# Designing an antibody against ribosomal protein bS6

The target is bS6, a protein of the small ribosomal subunit, from Bacillota. The antibody Fv is modelled against its β-strands and a neighboring helix, a site that mixes charged side chains with aromatic and aliphatic patches.

Target sequence: MPEIKNAYETVFILSTKLGDDGITAAVQKFKDLIGAHGTVDSVDEWGKRRLAYPIKKEEEGYYTLINFTSVPSFTAELDRVYNITDGVLRSLIVKRVIPQKKPEPAKPEAPKAEEPKADEKKEA

Starting design: VH: QVQLVQSGAEVKKPGASVKVSCKASGYTFKNYFIHWVRQAPGQGLEWMGRINFHSGSTKYAPRLQDRVTMTRDTSTSTVYMELSSLRSEDTAVYYCARDGNDEKDGYGAMAYWGQGTTVTVSS VL: DVVMTQSPLSLPVTLGQPASISCKSSQSYVHPLAPPEINWFQQRPGQSPRRLIYKISSRASGVPDRFSGSGSGTDFTLKISRVEAEDVGVYYCMQDNGYLLTFGQGTRLEIK

Predicted complex (target, then binder):
């Protein structure tokens, strides 16, 4: 039976010991994995940040957030791949709650993590 | 030490485009962001967007996403911001700013700033 | 969008006295894996902005210890324990929620 597709958000933290090329390759690996089983809606690289607490004696990590749409069963596979991939320090997959759509201009509205509308709403 | 040097002042007519450059030096890790921030005369700071220098990945402020393009040239360590369909309200000083890359300089957005580039849009 | 609201917008201070600037965000953004990212910037007359505080309370390199940041939830504060003449300028808070970056309107600090 076909499953209903849902919107998800995933954040993963990469070890900076992977180096610049290793980080770029790992980000691309997960973009490709998600794109093979669903739709990558957005990719937001937050970059290198200090960890709230050390992970495997590392005090920094490279953060990436991906919004995607897939069947629920894929999230278990994504989590499994995160857990077996060297250099992934932490990961999280959560279901996005897409806000009820208001009447809006005919601008295309791809599923997005949130609607950044609070400031300067006068013309948005 | 990290240093950001921007291209010189520009005077443009409405409807034209402007391309400002920002050359970064004094760093070893390439997965950092360069942000662009503008300041109209007598006004506050407005974030325009950012680019990851190593990957080229971009994110733009929603108000500008239809008119702004950011690119980089890794061989010259230079980032470019292009703003099209210029209007008089685009008259501003345009800054590039780079994230902090280590504990000495602090992580996070806009640890280092360029000198600014004045763009004047007038008929 | 997240709106950052600063108060006061104009802050005359007697030399040597403390100063306090408030910054309030329109929403509490807390990602389970990412710490809050509230930054403070100083812009002296005729100069580029300079980062003073990152990650709510961490002083940037070379920033005097008379500057301190604090806050949680939606309420954040920049304090100057003893204002000096060189502190004249405009101060901006900024939020980074991982999607967008938003500045407050600025607070102009002046010596009375």
């Amino acid at each position: 039976m076909p499953e209903i597709k849902n919107a998800y958000e995933t954040v993963f933290i990469l070890s900076t010991k992977l180096g610049d090329d290793g980080i770029t390759a790992a980000v691309q690996k997960f973009k490709d994995l998600i794109g093979a089983h669903g739709t990558v809606d957005s990719v937001d690289e937050w970059g290198k940040r200090r960890l709230a607490y050390p992970i495997k004696k590392e005090e920094e990590g490279y953060y990436t957030l991906i919004n995607f749409t897939s069947v629920p069963s894929f999230t278990a596979e994504l989590d499994r791949v995160y857990n077996i991939t060297d250099g992934v320090l932490r990961s999280l997959i959560v279901k996005r709650v897409i806000p009820q759509k208001k009447p809006e201009p005919a601008k295309p509205e791809a599923p997005k993590a949130e609607e950044p509308k609070a400031d300067e709403k006068k013309e948005a | 030490q990290v240093q950001l040097v921007q291209s010189g002042a520009e005077v443009k007519k409405p409807g034209a485009s402007v391309k400002v450059s920002c050359k970064a030096s004094g760093y070893t890790f390439k997965n950092y962001f360069i942000h662009w921030v503008r300041q109209a005369p007598g006004q506050g700071l407005e974030w325009m967007g950012r680019i990851n220098f190593h990957s080229g990945s971009t994110k733009y402020a929603p108000r500008l996403q239809d008119r702004v393009t950011m690119t980089r040239d890794t061989s010259t360590s230079t980032v470019y911001m292009e703003l099209s369909s210029l209007r008089s309200e685009d008259t501003a000083v345009y800054y590039c700013a780079r994230d902090g890359n280590d504990e000495k300089d602090g992580y996070g957005a806009m640890a280092y700033w360029g000198q600014g580039t004045t763009v004047t849009v007038s008929s | 969008d997240v709106v950052m609201t600063q108060s006061p917008l104009s802050l005359p201070v007697t030399l040597g006295q403390p100063a306090s600037i408030s910054c309030k965000s329109s929403q509490s953004y807390v990602h389970p894996l990412a710490p809050p990212e509230i930054n403070w910037f100083q812009q002296r007359p005729g100069q580029s902005p300079r980062r003073l505080i990152y990650k709510i309370s961490s002083r940037a390199s070379g920033v005097p210890d008379r500057f301190s940041g604090s806050g949680s939830g939606t309420d954040f504060t920049l304090k100057i324990s003893r204002v000096e003449a060189e502190d004249v300028g405009v101060y901006y808070c900024m939020q980074d929620n991982g999607y967008l970056l938003t500045f407050g309107q600025g607070t102009r600090l002046e010596i009375k």

All structures here are predictions, and every change in binding is computed from them rather than measured. HC and LC mark the antibody's heavy and light chains, and residues without a prefix belong to the target. Numbering is sequential along each chain. Each mutant is built on and compared with the baseline, the best design so far.

## 1. What does LC P35Q do in CDR-L1?

It is predicted to be neutral, so the baseline stays. The proline has no consistent target contact, whereas glutamine rests against A52 in a shifted pose. That added contact brings no evident advantage.

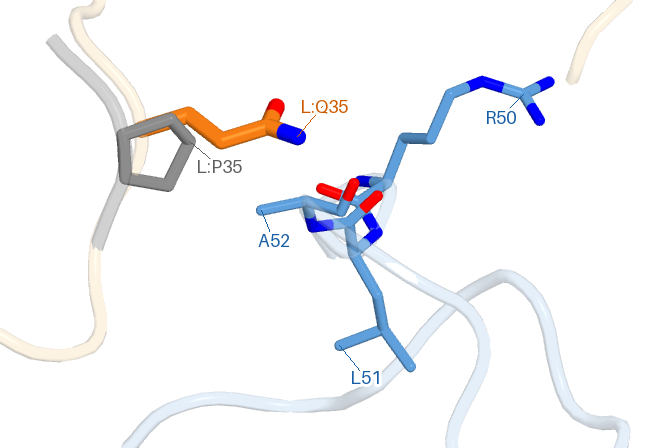
LC P35Q near R50, L51 and A52, with the old side chain gray, the new one orange and target residues blue. Here and below, any dashes link polar atoms that lie close in one sampled model; the text counts only contacts that most of the models share.

## 2. How does HC F29Y + LC L33K fare?

The mutant is predicted to bind worse and is dropped. In the baseline, HC F29 in CDR-H1 touches D20, I23 and K48, while LC L33 in CDR-L1 lies against V11, S91 and L92. The mutant cannot be placed reliably, so its contacts are unknown. Lysine may suit the largely nonpolar patch poorly, but neither substitution is tested alone.

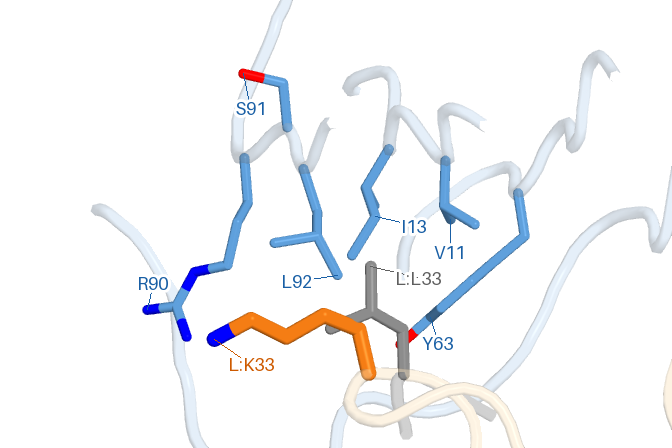
LC L33K with target residues V11, I13, Y63 and L92.

## 3. What follows from HC Y107F in CDR-H3?

Predicted affinity holds about level, and tyrosine is kept. It lies along K48, R49, R50 and E60 and hydrogen-bonds to E60. Phenylalanine lacks the hydroxyl for that bond and, as the pose shifts, touches only K48 and E60. The bond therefore seems dispensable.

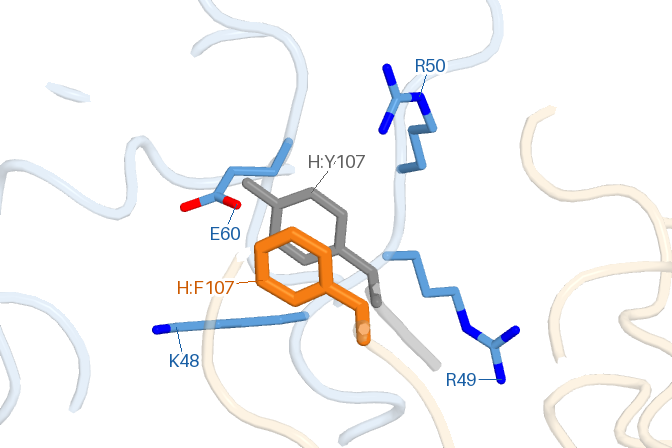
HC Y107F beside K48, R49, R50 and E60.

## 4. How does HC K30N in CDR-H1 affect binding?

The modelled interaction is essentially unchanged, and the baseline stands. Asparagine loses the lysine's packing against D20 but keeps the backbone hydrogen bond to it. A bond made by the main chain can survive a change of side chain, which may explain the tolerance.

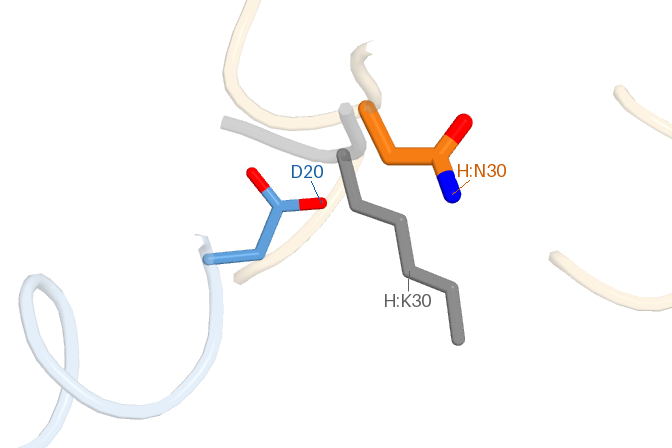
HC K30N next to target D20.

## 5. What happens with HC N52H in CDR-H2?

Predicted affinity rises, and this mutant becomes the baseline. Asparagine hydrogen-bonds to Y62. Histidine keeps that bond, adds one to E45 and also packs against E45. Its ring, with two nitrogens, plausibly bridges these polar partners better.

The pose also moves, which may contribute. HC K30 gains a salt bridge to D21, and HC N31 and HC H54 reach T24, while HC H54 leaves D20 and D21 and HC F29 leaves I23.

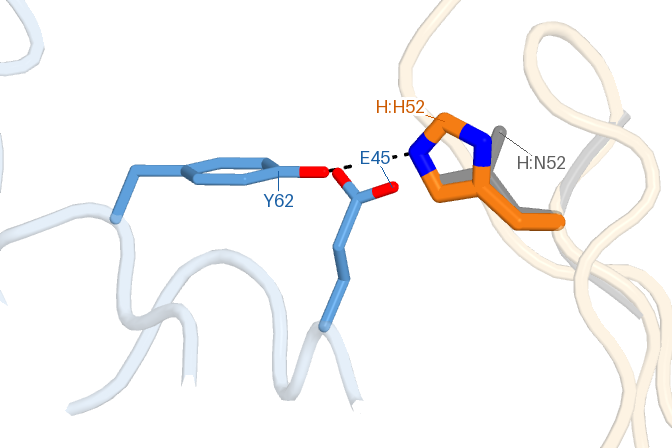
HC N52H with E45 and Y62, the old binder superimposed on the new pose.

## 6. What is the effect of LC H31I + LC P35D in CDR-L1?

The pair is computed to be unfavorable and is discarded. Isoleucine packs against W46, as histidine does. LC P35, in the current baseline, touches L51 and A52 and makes a backbone hydrogen bond to R49, whereas aspartate only grazes W46. Losing the proline's contacts may outweigh the salt bridges gained elsewhere, although either substitution could be responsible.

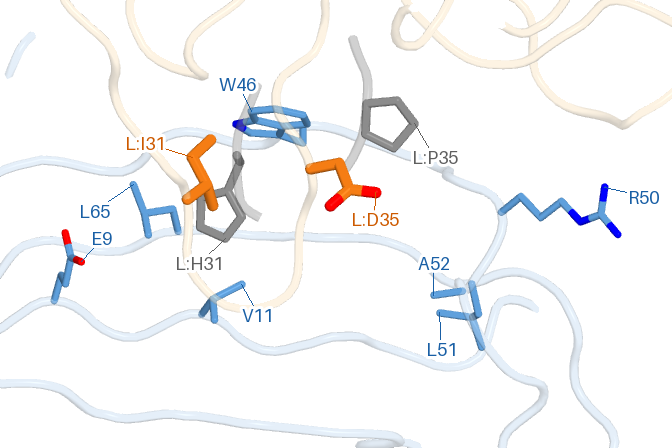
LC H31I + LC P35D among target residues including V11, W46, L51 and A52.

## 7. What does LC G98N do in CDR-L3?

The modelled interaction gets weaker, so glycine stays. Its backbone hydrogen bond to W46 gives way to asparagine's packing against W46 and a hydrogen bond to R49. In the shifted pose, CDR-L1 loses contacts with I13, Y63 and R49, while HC gains some with K48 and R50. This mixed exchange points to no clear cause.

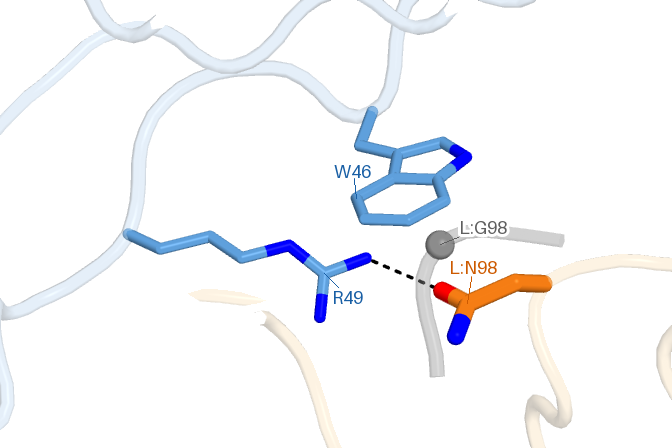
LC G98N beside W46 and R49.

## 8. How does LC G98F fare at the same position?

It is predicted to bind about as well as the baseline and is not adopted. Phenylalanine retains the backbone bond to W46 and adds packing against it, so there appears to be room for a large side chain. The same CDR-L1 contacts disappear as with asparagine, suggesting that those losses alone do not explain that mutant's result.

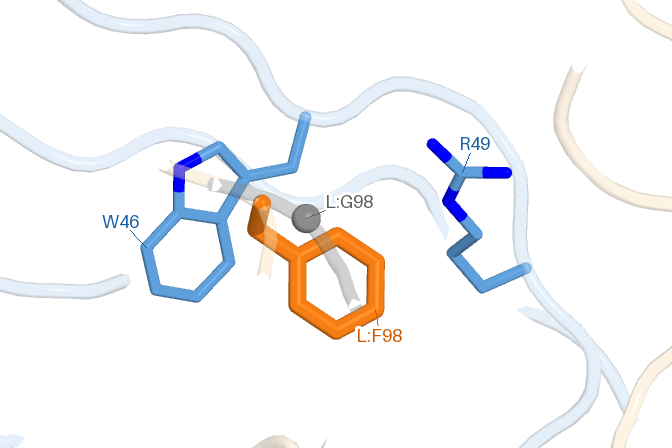
LC G98F beside W46 and R49.

## 9. What comes of LC Y99I in CDR-L3?

Predicted affinity falls, and tyrosine is retained. Its ring rests against W46, which isoleucine scarcely reaches in the altered pose. A broad aromatic side chain probably covers the tryptophan better than a shorter, branched one.

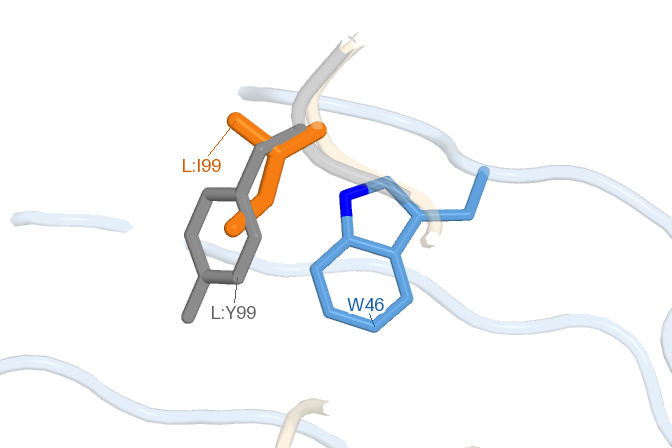
LC Y99I with W46, the old binder superimposed on the new pose.

## 10. How does LC E37D + LC D96W change binding?

The combination is predicted to be deleterious and is set aside. LC E37 in CDR-L1 hydrogen-bonds to the backbone of R50, while the shorter aspartate instead forms a salt bridge with R49. LC D96 in CDR-L3 holds R49 through a salt bridge and a backbone hydrogen bond, while tryptophan only packs against W46 and R49.

Nearby LC contacts with W46, L51 and Y63 also disappear. The original acidic pair may fit this basic stretch better, but the two effects cannot be separated.

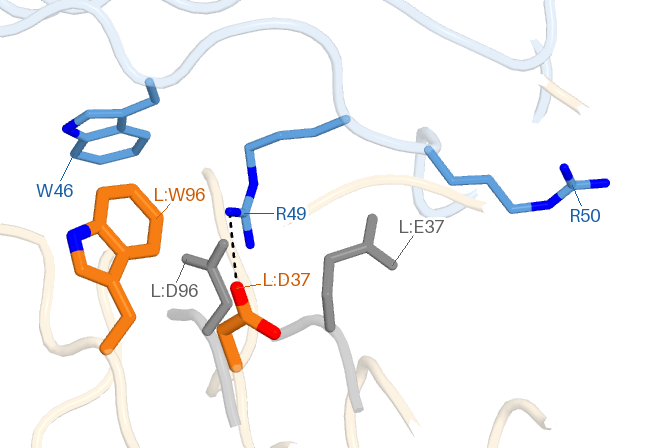
LC E37D + LC D96W around W46, R49 and R50.

## 11. What happens with HC D102W + LC G98P?

The modelled interaction gets stronger, and both substitutions enter the baseline. HC D102 in CDR-H3 has no stable partner. Tryptophan reaches I23, K48 and Y62 and makes a backbone hydrogen bond to K48, as HC N101 loses its own. In CDR-L3, proline trades glycine's backbone bond to W46 for packing.

Covering nonpolar surface with the large indole ring is a plausible source of the gain, but neither substitution is tested separately.

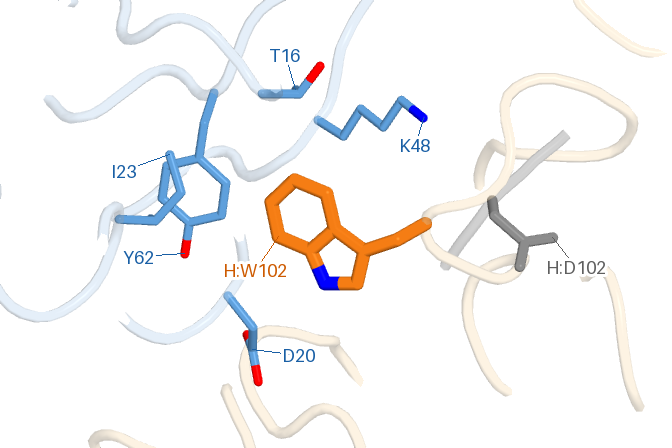
HC D102W among T16, D20, I23, K48 and Y62.

## 12. What does HC E103D do in CDR-H3?

The substitution is predicted to be neutral and is not carried forward. Neither glutamate nor aspartate makes a lasting target contact in this baseline, so shortening the side chain while keeping its charge probably matters little.

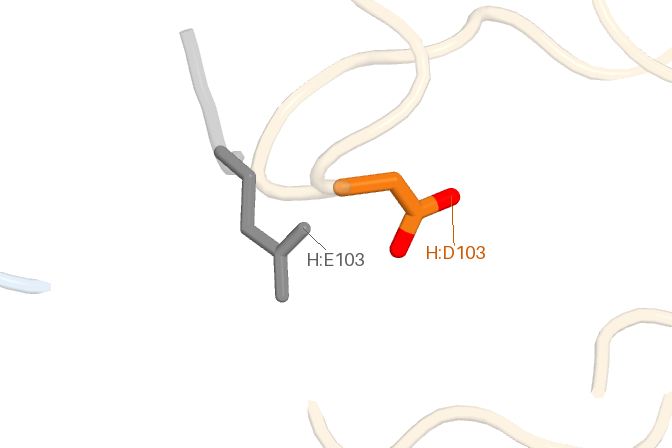
HC E103D, with no target residue near enough to be drawn.

## 13. What is the effect of HC F33N in CDR-H1?

Predicted affinity rises sharply, making this the new baseline. Phenylalanine lies against E45 and W46, whereas asparagine hydrogen-bonds to the backbone of E45. A small amide may suit this strand because it satisfies a main-chain polar group that a phenyl ring cannot.

Other adjustments may share in the effect. LC H31 gains packing with V11 and L92 as LC L33 leaves V11, and HC K59 exchanges its salt bridge with D44 for packing.

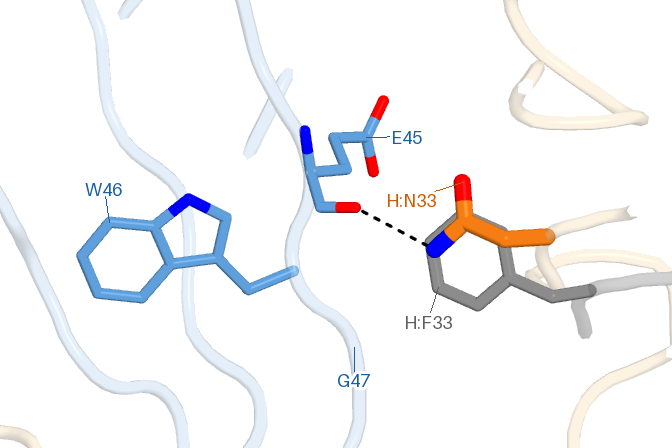
HC F33N alongside E45, W46 and G47.

## 14. How does HC S55P in CDR-H2 fare?

It is computed to be unfavorable, so serine remains. Serine hydrogen-bonds to E45, while proline only brushes K31 and E45. Proline has neither a hydroxyl nor a backbone NH to donate, so the lost bond is a likely cause, though it may also constrain the loop.

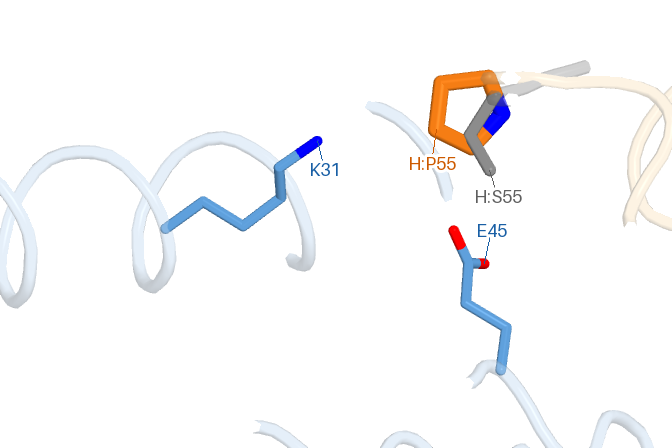
HC S55P near target K31 and E45.

## What this target wants from a binder

The best design carries HC F33N + HC N52H + HC D102W + LC G98P. It is predicted to bind far better than the start, and its interface is modelled with confidence.

Final design: VH: QVQLVQSGAEVKKPGASVKVSCKASGYTFKNYNIHWVRQAPGQGLEWMGRIHFHSGSTKYAPRLQDRVTMTRDTSTSTVYMELSSLRSEDTAVYYCARDGNWEKDGYGAMAYWGQGTTVTVSS VL: DVVMTQSPLSLPVTLGQPASISCKSSQSYVHPLAPPEINWFQQRPGQSPRRLIYKISSRASGVPDRFSGSGSGTDFTLKISRVEAEDVGVYYCMQDNPYLLTFGQGTRLEIK

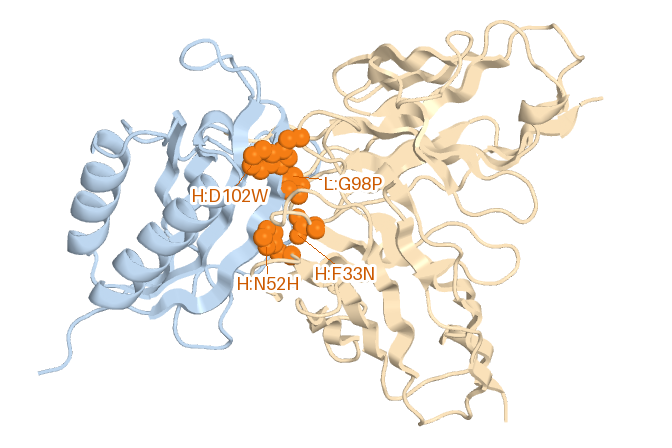
The final complex, with the target pale blue, the binder pale orange and side chains that differ from the start as orange spheres.

Around E45, the predictions favor hydrogen-bonding side chains: HC N33 for its backbone, HC H52 bridging it to Y62, and HC S55 as a further partner. On the helix, HC K30 and HC N31 make polar contacts with D20, D21 and T24.

Nonpolar patches appear to suit rings and aliphatic groups. HC W102 covers I23, K48 and Y62, and LC P98 meets W46, though these two are supported only as a pair. Aromatic LC Y99 also lies against W46, and LC L33 sits on I13 and L92. Along the basic stretch, acidic LC D96 and LC E37 engage R49 and the R50 backbone, while either tyrosine or phenylalanine serves at HC position 107.

The predictions argue against phenylalanine at HC position 33, proline at HC position 55, asparagine at LC position 98 and isoleucine at LC position 99. Less certainly, since the evidence comes from paired substitutions, they discourage placing a charge at LC positions 33 or 35 and replacing LC D96 with a bulky aromatic residue.